# Designing a minibinder for a helix-turn-helix regulator

The target is a helix-turn-helix transcriptional regulator from Streptosporangiales, possibly a single domain of it.

Target sequence: MQVTKADGRKIREKREAADLTVDELVDALTKREKITRHPDTIRNLELGHKQPGFKLLNAIARVLNVPREELLADDGAEVNA

Starting binder sequence: MTAIEKRKKILKDLEKPVDEEFYIDTMTELYKLLYEGKISKKNRDYAHDELDNIAESFEAMEGNYDKELYRKDVKKILKYLEENQ

A model of the two together, with the target as the first chain:
Amino acid sequence: MQVTKADGRKIREKREAADLTVDELVDALTKREKITRHPDTIRNLELGHKQPGFKLLNAIARVLNVPREELLADDGAEVNA
Amino acid sequence: MTAIEKRKKILKDLEKPVDEEFYIDTMTELYKLLYEGKISKKNRDYAHDELDNIAESFEAMEGNYDKELYRKDVKKILKYLEENQ
């Protein structure tokens, strides 16, 4: 249960910075983290249509080699929604 | 292999023990099956969300997952796909 929501735009930014396509991220999640998902799950996370569970978010952060905090929404963003 | 043949194979293979390799392979094939039939986008999106839910539940249990519940959930998805072509 996440206290702070993931920010899909940050997930996309970090994935693109890592030079990974969505399909390559999915493949890495399977091979390295033993987590299987369809690429559309990742696309929906990046578009903000879906929130990742804790284990999936941590695995994405590990594959992208960034701190989990860099994938989270900024404190003030949800107050102004 | 046709979508029908794949569904039947998965049903038969569910009689085997559910270990991590079987889980990964089965979920990968189920996700592919969503796109190998003539299912509407609405029904495909539903099945996709159910597969994501199964995956979240299995991963949260870290090896303590109820394997009979997993078999039941997979059979339910396969039946849904068959009925909503």
């Amino acid at each position: 249960m996440q206290v702070t929501k993931a920010d899909g735009r940050k997930i996309r930014e970090k994935r693109e910075a890592a030079d990974l396509t969505v399909d390559e991220l999915v493949d890495a999640l399977t091979k390295r983290e033993k987590i299987t998902r369809h690429p559309d799950t990742i696309r929906n996370l990046e578009l903000g249509h879906k929130q990742p569970g804790f284990k999936l978010l941590n695995a994405i952060a590990r594959v992208l080699n960034v701190p989990r905090e860099e994938l989270l929404a900024d404190d003030g963003a949800e107050v102004n929604a | 292999m046709t979508a029908i043949e794949k569904r039947k194979k998965i049903l038969k293979d569910l009689e085997k023990p559910v270990d991590e390799e079987f889980y990964i392979d089965t979920m990968t094939e189920l996700y592919k099956l969503l796109y190998e039939g003539k299912i509407s986008k609405k029904n495909r999106d539903y099945a996709h969300d159910e597969l994501d839910n199964i995956a979240e539940s299995f991963e949260a249990m870290e090896g303590n997952y109820d394997k009979e519940l997993y078999r039941k959930d997979v059979k339910k998805i396969l039946k849904y796909l068959e009925e909503n072509q």

All structures and binding outcomes described here are computational predictions, not measurements.

## Binder helix 2 and the target's Lys34 and His38

The first variant, E20R + I24V, comes out behind in the prediction against the starting design, which is the initial reference. In that design, binder residues Glu20 and Ile24, both in helix 2, rest against Lys34 in a target loop. The variant has no reliably modelled binding mode. An arginine near a lysine could be repelled, and valine offers less surface than isoleucine, but the two effects cannot be separated here.

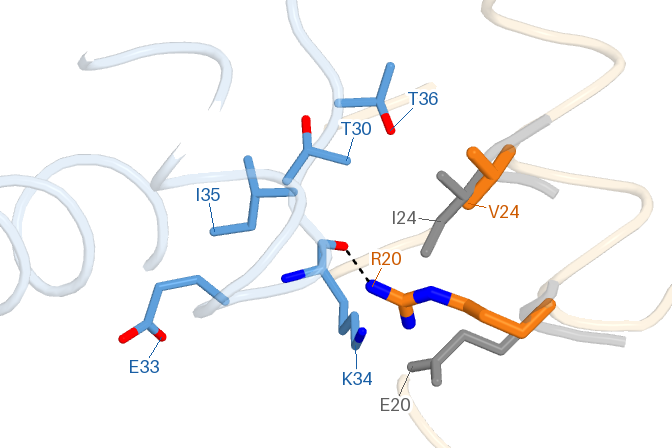
E20R + I24V near target Lys34, Ile35 and Thr36, with old side chains in gray, new ones in orange and target residues in blue. These views use one predicted model apiece and draw its polar contacts as dashes; only those that persist from model to model count as bonds in the text.

Y35D + H48V is predicted to improve binding. Before the change, binder Tyr35 in helix 2 and His48 in helix 3 both lie against target His38 and hydrogen-bond to target Asp40 and Thr41, respectively. Afterward, Asp35 touches and hydrogen-bonds to His38, while Val48 keeps only a nonpolar contact with it. Elsewhere, binder Arg44 gains a salt bridge to target Asp40 and binder Glu62 gains one to target Lys55, although binder Asp45 now sits near the like charge of Asp40. The smaller side chains may let the helices settle more favorably, but neither substitution can be credited alone. This variant becomes the reference.

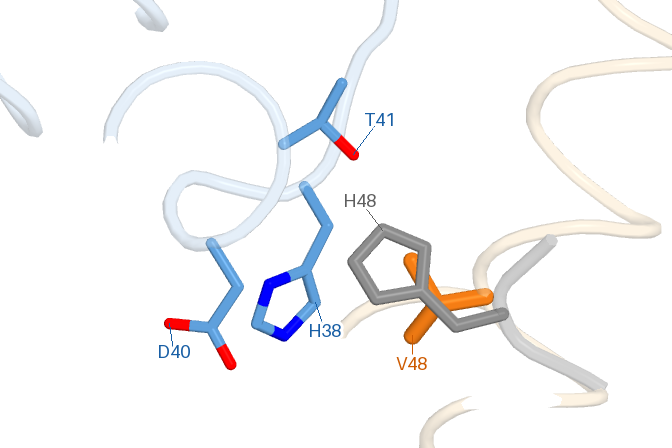
H48V beside target His38, Asp40 and Thr41.

With Y23R, computed binding goes up. In binder helix 2, Tyr23 only grazes target Thr36, and Arg23 only grazes target Lys34, so direct contacts do little to explain the gain. However, binder Glu59 acquires a hydrogen bond to the backbone of Thr36, which suggests a small adjustment in how the partners meet. Arg23 is carried into the new reference.

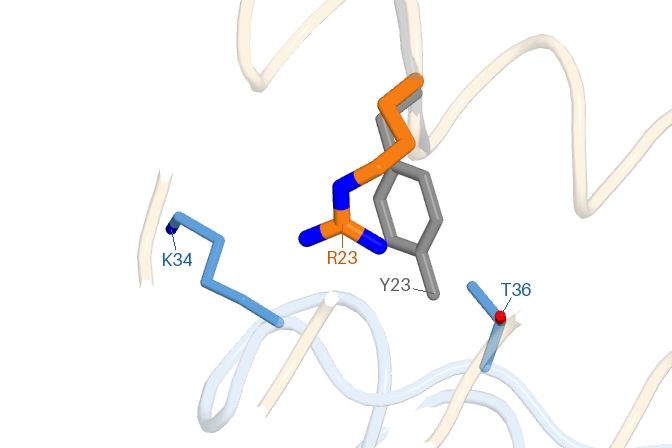
Y23R near target Lys34 and Thr36.

## Binder helix 3 and the region around target Arg37

E59R is predicted to impair binding severely. Binder Glu59, in helix 3, lies against target Ile35, hydrogen-bonds to the Thr36 backbone and forms a salt bridge with Arg37. With arginine in its place, no dependable complex emerges. The likely cause is charge reversal, which sets a positive side chain against Arg37 and removes a hydrogen-bond acceptor. The reference keeps Glu59.

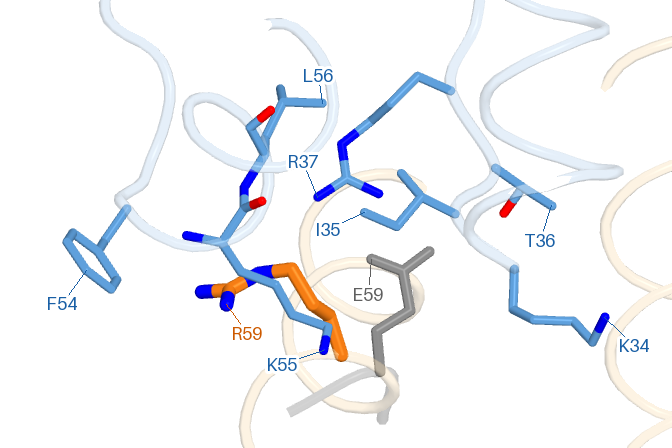
E59R laid onto the reference pose, near target Ile35, Thr36, Arg37 and Lys55.

Predicted affinity is far lower for V48K + A55M. In helix 3 of the reference, Val48 sits against target His38, and Ala55 lightly brushes target Thr36 and Arg37. The variant cannot be placed on the target with confidence. Lysine may be a poor substitute for a compact nonpolar contact, or methionine may crowd the target loop. Neither is retained.

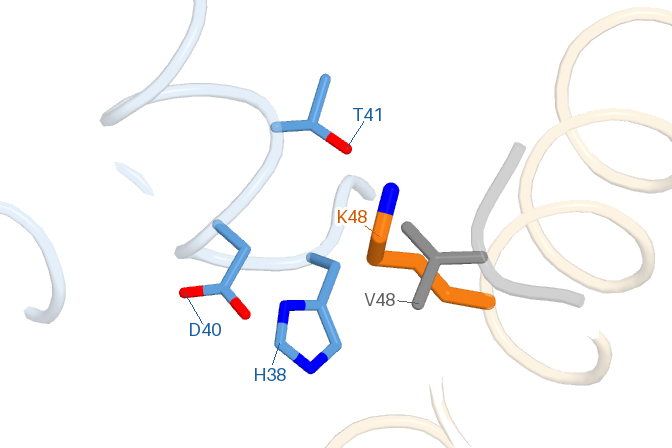
V48K beside target His38, Asp40 and Thr41.

R23H + E56D comes out behind in the prediction. Binder His23 skims target Thr36 where Arg23 skimmed Lys34. In helix 3, Glu56 has only marginal contact with target Arg37 and Gly53, whereas Asp56 forms a salt bridge with Arg37. Binder Glu20 and Ile24 also gain contact with target Lys34 and Thr36, respectively. These additions do not explain the decline, and they show that an extra salt bridge need not mean a better design. The reference stands.

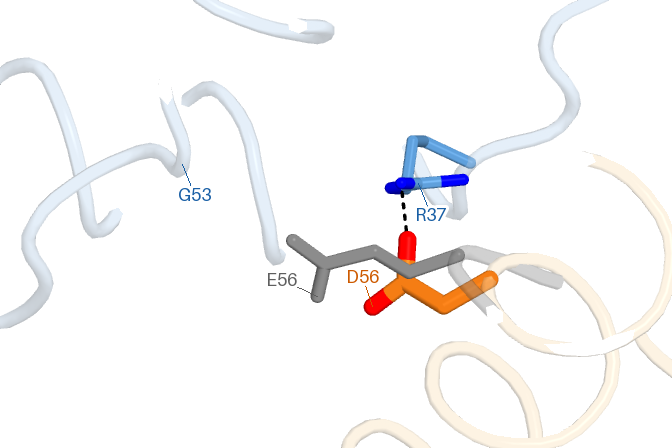
E56D near target Arg37 and Gly53.

## Binder Tyr31, Glu59 and the target's Ile35–His38 loop

Computed binding goes down sharply with Y31E + E62W. Binder Tyr31, in helix 2, lies across target Thr36, Arg37 and His38, while Glu62, in a binder loop, pairs with target Lys55. The variant yields no trustworthy pose. It gives up both a broad aromatic surface and a charge pair, and either loss could be responsible. The reference is unchanged.

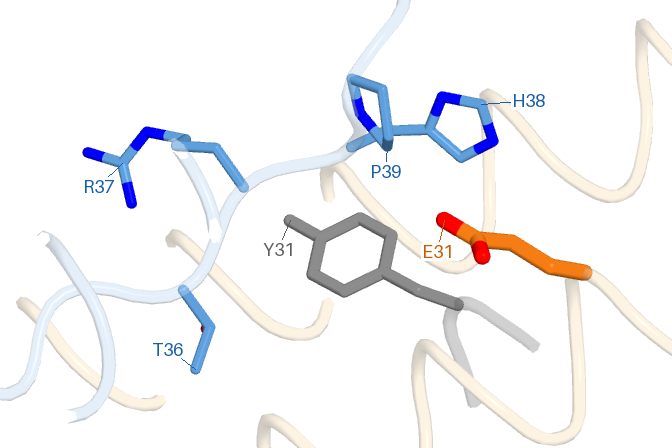
Y31E laid onto the reference pose, beside target Thr36, Arg37, His38 and Pro39.

Y31E + E59Q is predicted to diminish binding greatly, and its placement on the target is likewise uncertain. Binder Tyr31 again loses the ring that covers the target loop. At binder position 59, glutamine has the reach of glutamate and could still hydrogen-bond, but it cannot form a salt bridge with target Arg37. The pairing leaves the cost of neutralizing Glu59 unresolved, and both substitutions are dropped.

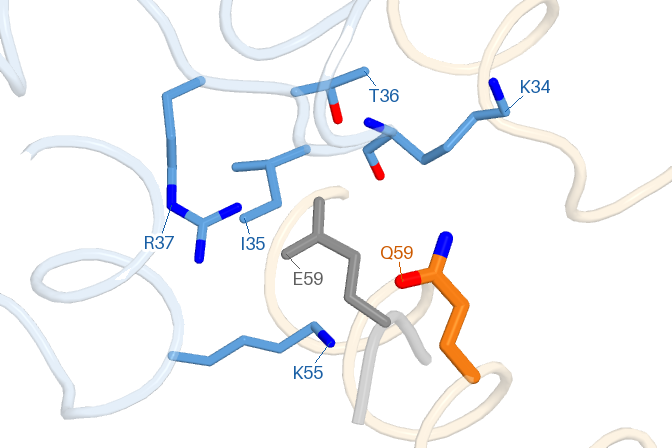
E59Q laid onto the reference pose, near target Ile35, Thr36, Arg37 and Lys55.

R44M + E59D falls far behind in the prediction. In binder helix 3, Arg44 hydrogen-bonds to target His38 and pairs with target Asp40, whereas Met44 merely leans on His38. Asp59 preserves the salt bridge to target Arg37 but loses the contacts that Glu59 makes with Ile35 and the Thr36 backbone. Binder Asp52 also stops resting against Arg37. Aspartate thus appears too short to do everything glutamate does, although the loss of Arg44 may matter as much. Neither substitution is kept.

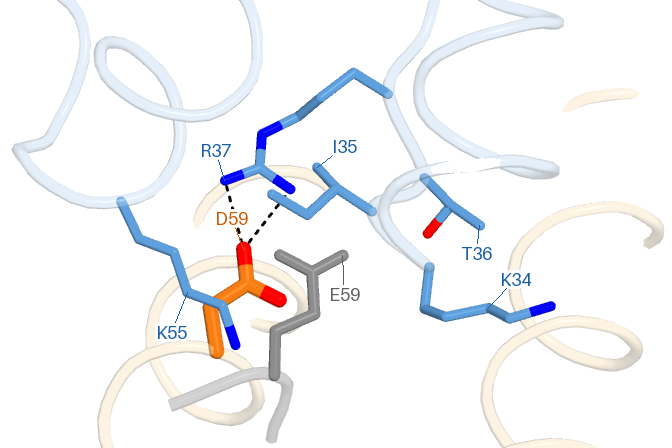
E59D near target Ile35, Thr36, Arg37 and Lys55.

For I24D + Y31D, predicted affinity is much lower. Binder Ile24 normally contacts target Lys34, and Tyr31 covers the stretch from Thr36 to His38. With aspartate at both positions, the binding mode is unresolved. Acidic groups might seem suited to a loop bearing lysine and arginine, but these positions probably depend on nonpolar surface, and aspartate also tends to destabilize helices. The reference remains in place.

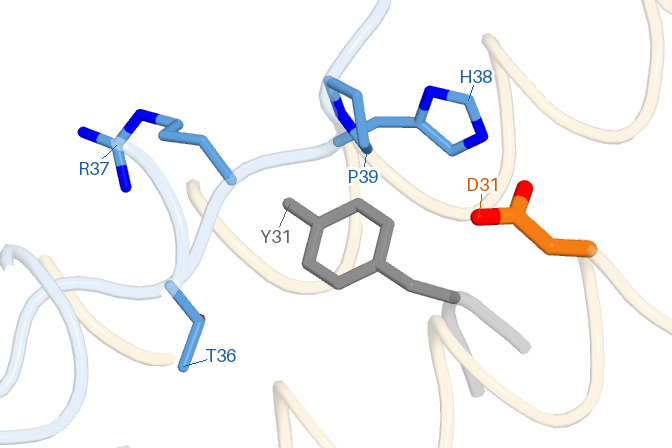
Y31D laid onto the reference pose, beside target Thr36, Arg37, His38 and Pro39.

## Near target Gly53 and Lys55

E62A is predicted to impair binding substantially. Binder Glu62 forms a salt bridge from its loop to the helical target residue Lys55, while Ala62 makes no persistent contact with the target. As the only substitution, it points to this charge pair as an important part of the interface. It also shows that losing Glu62 might by itself account for the result of Y31E + E62W. Glu62 stays.

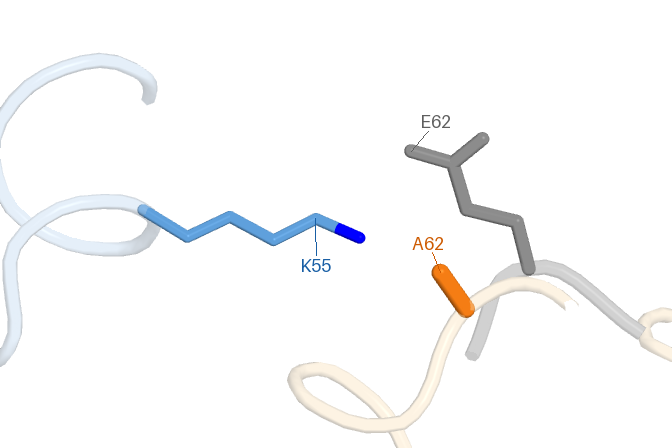
E62A near target Lys55.

With E56W, computed binding drops steeply. Binder Glu56 makes only glancing contact with target Arg37 and Gly53, yet tryptophan there leaves no credible model of the complex. The large ring may not fit, or the negative charge may help near this basic surface even without a steady salt bridge. A lightly engaged position is not necessarily free to vary, and the reference keeps its glutamate.

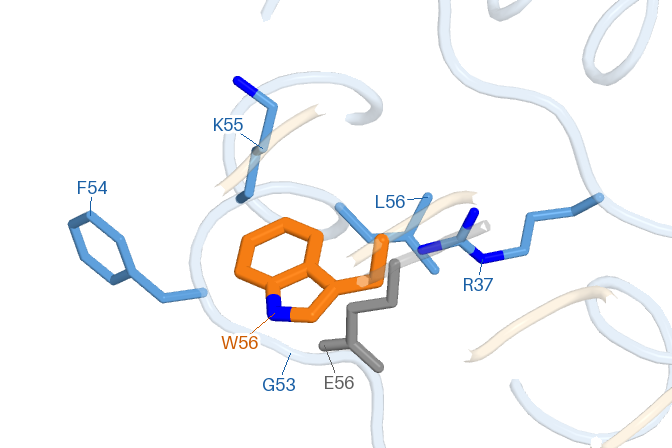
E56W laid onto the reference pose, near target Arg37, Gly53, Phe54 and Lys55.

## Binder helix 2 beside target Lys34 and Thr36

I24V + T28V is predicted to boost binding. Binder Val24 rests against target Lys34 as Ile24 did, and Val28, like Thr28, just brushes target Thr30 and Thr36. The contacts therefore offer no clear explanation. Exchanging the threonine hydroxyl for a methyl group may suit a partly covered site, but neither change is tested alone. Valine is evidently tolerated at position 24 in this background, which casts suspicion on Arg20 in the first variant. The pair joins the reference.

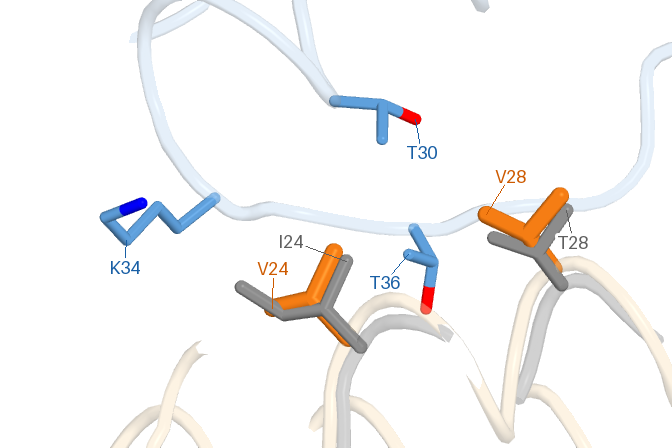
I24V + T28V near target Thr30, Lys34 and Thr36.

Predicted affinity is lower with R23Y, which restores the starting residue. Binder Tyr23 grazes target Lys34 and Thr36, where Arg23 grazes only Lys34, and binder Glu20 gains contact with Lys34. However, binder Glu59 loses its hydrogen bond to the Thr36 backbone. That bond appeared with Y23R and disappears on reversal, supporting an indirect benefit from arginine. Arg23 is retained.

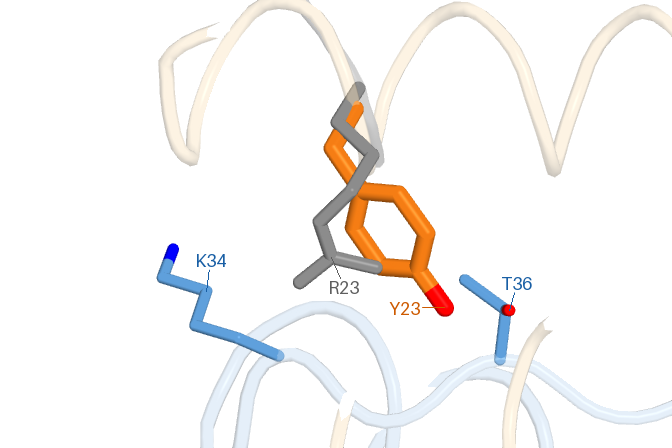
R23Y near target Lys34 and Thr36.

## The binder's acidic residues near target Thr41 and Lys50

Y31K + D49E comes out far behind in the prediction. In the reference, binder Tyr31 covers the target's Thr36–His38 stretch, and Asp49 in helix 3 pairs with target Lys50. No convincing pose is found for the variant. Lys31 removes the ring and brings positive charge toward Arg37, so it seems the likelier cause, though the longer Glu49 may also contribute. Both are discarded.

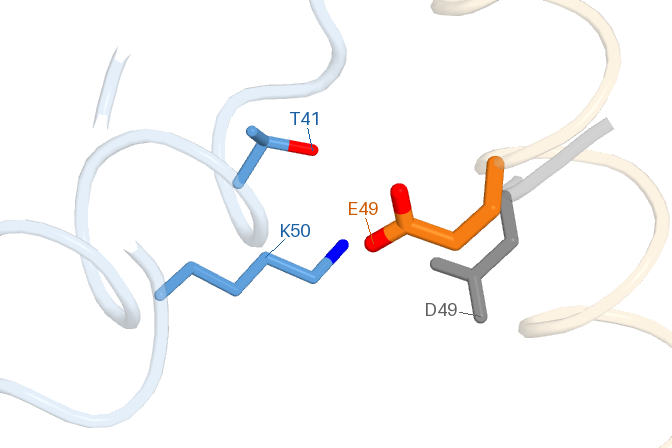
D49E laid onto the reference pose, near target Thr41 and Lys50.

D52Y is predicted to diminish binding strongly. Binder Asp52, in helix 3, nestles against target Arg37 and Thr41 and hydrogen-bonds to Thr41 and the His38 backbone. Tyr52 still touches Arg37 and Thr41, reaches Lys50 and hydrogen-bonds to the Gln51 backbone, but the original hydrogen bonds are gone. Binder Glu20 also gains contact with target Lys34, and binder Glu56 bonds to the target's Gly53 backbone. The wider contact apparently cannot replace a small, well-placed carboxylate, and Asp52 stays.

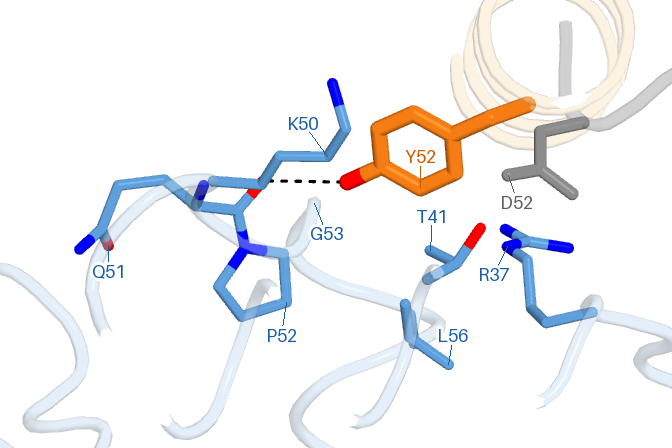
D52Y among target Arg37, Thr41, Lys50, Gln51 and Gly53.

## What the target asks of a binder

The best design is the last reference, carrying Y23R + I24V + T28V + Y35D + H48V. It comes out far ahead of the starting design in the prediction, with a confidently modelled interface.

Final binder sequence: MTAIEKRKKILKDLEKPVDEEFRVDTMVELYKLLDEGKISKKNRDYAVDELDNIAESFEAMEGNYDKELYRKDVKKILKYLEENQ

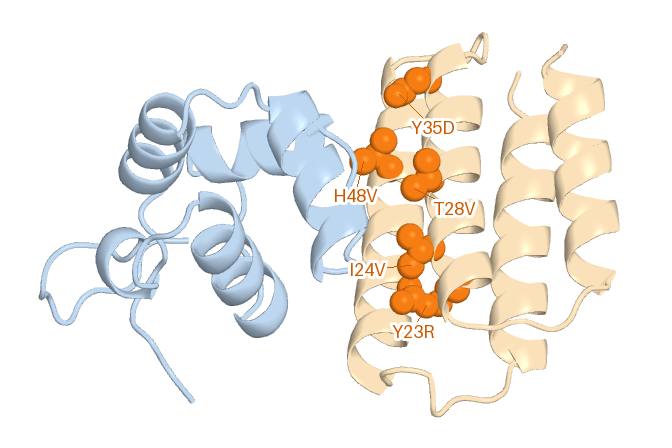
The final complex, with the target in pale blue, the binder in pale orange and side chains that differ from the start as orange spheres.

The predictions favor a binder that covers the target's Lys34–His38 loop with largely nonpolar surface: Val24 against Lys34, Met27 against Thr36, the Tyr31 ring across Thr36 to His38, and Val48 against His38. Every variant with a charged residue at binder position 31 fares much worse, although each also carries a second substitution.

Around this surface, the predictions favor precisely placed polar groups. The clearest evidence is for binder Asp52 at target Thr41 and the His38 backbone, Glu59 at Arg37 and the Thr36 backbone, and Glu62 at Lys55. Less directly supported are binder Asp35 at His38, Arg44 at Asp40 and Asp49 at Lys50. Arginine is preferred to tyrosine at binder position 23, despite its slight contact.

The predictions argue against positive charge at binder position 59, bulky aromatics at 52 and 56, and removal of the acid at 62. For this target, preserving specific hydrogen bonds and charge pairs appears to matter more than enlarging the contact surface.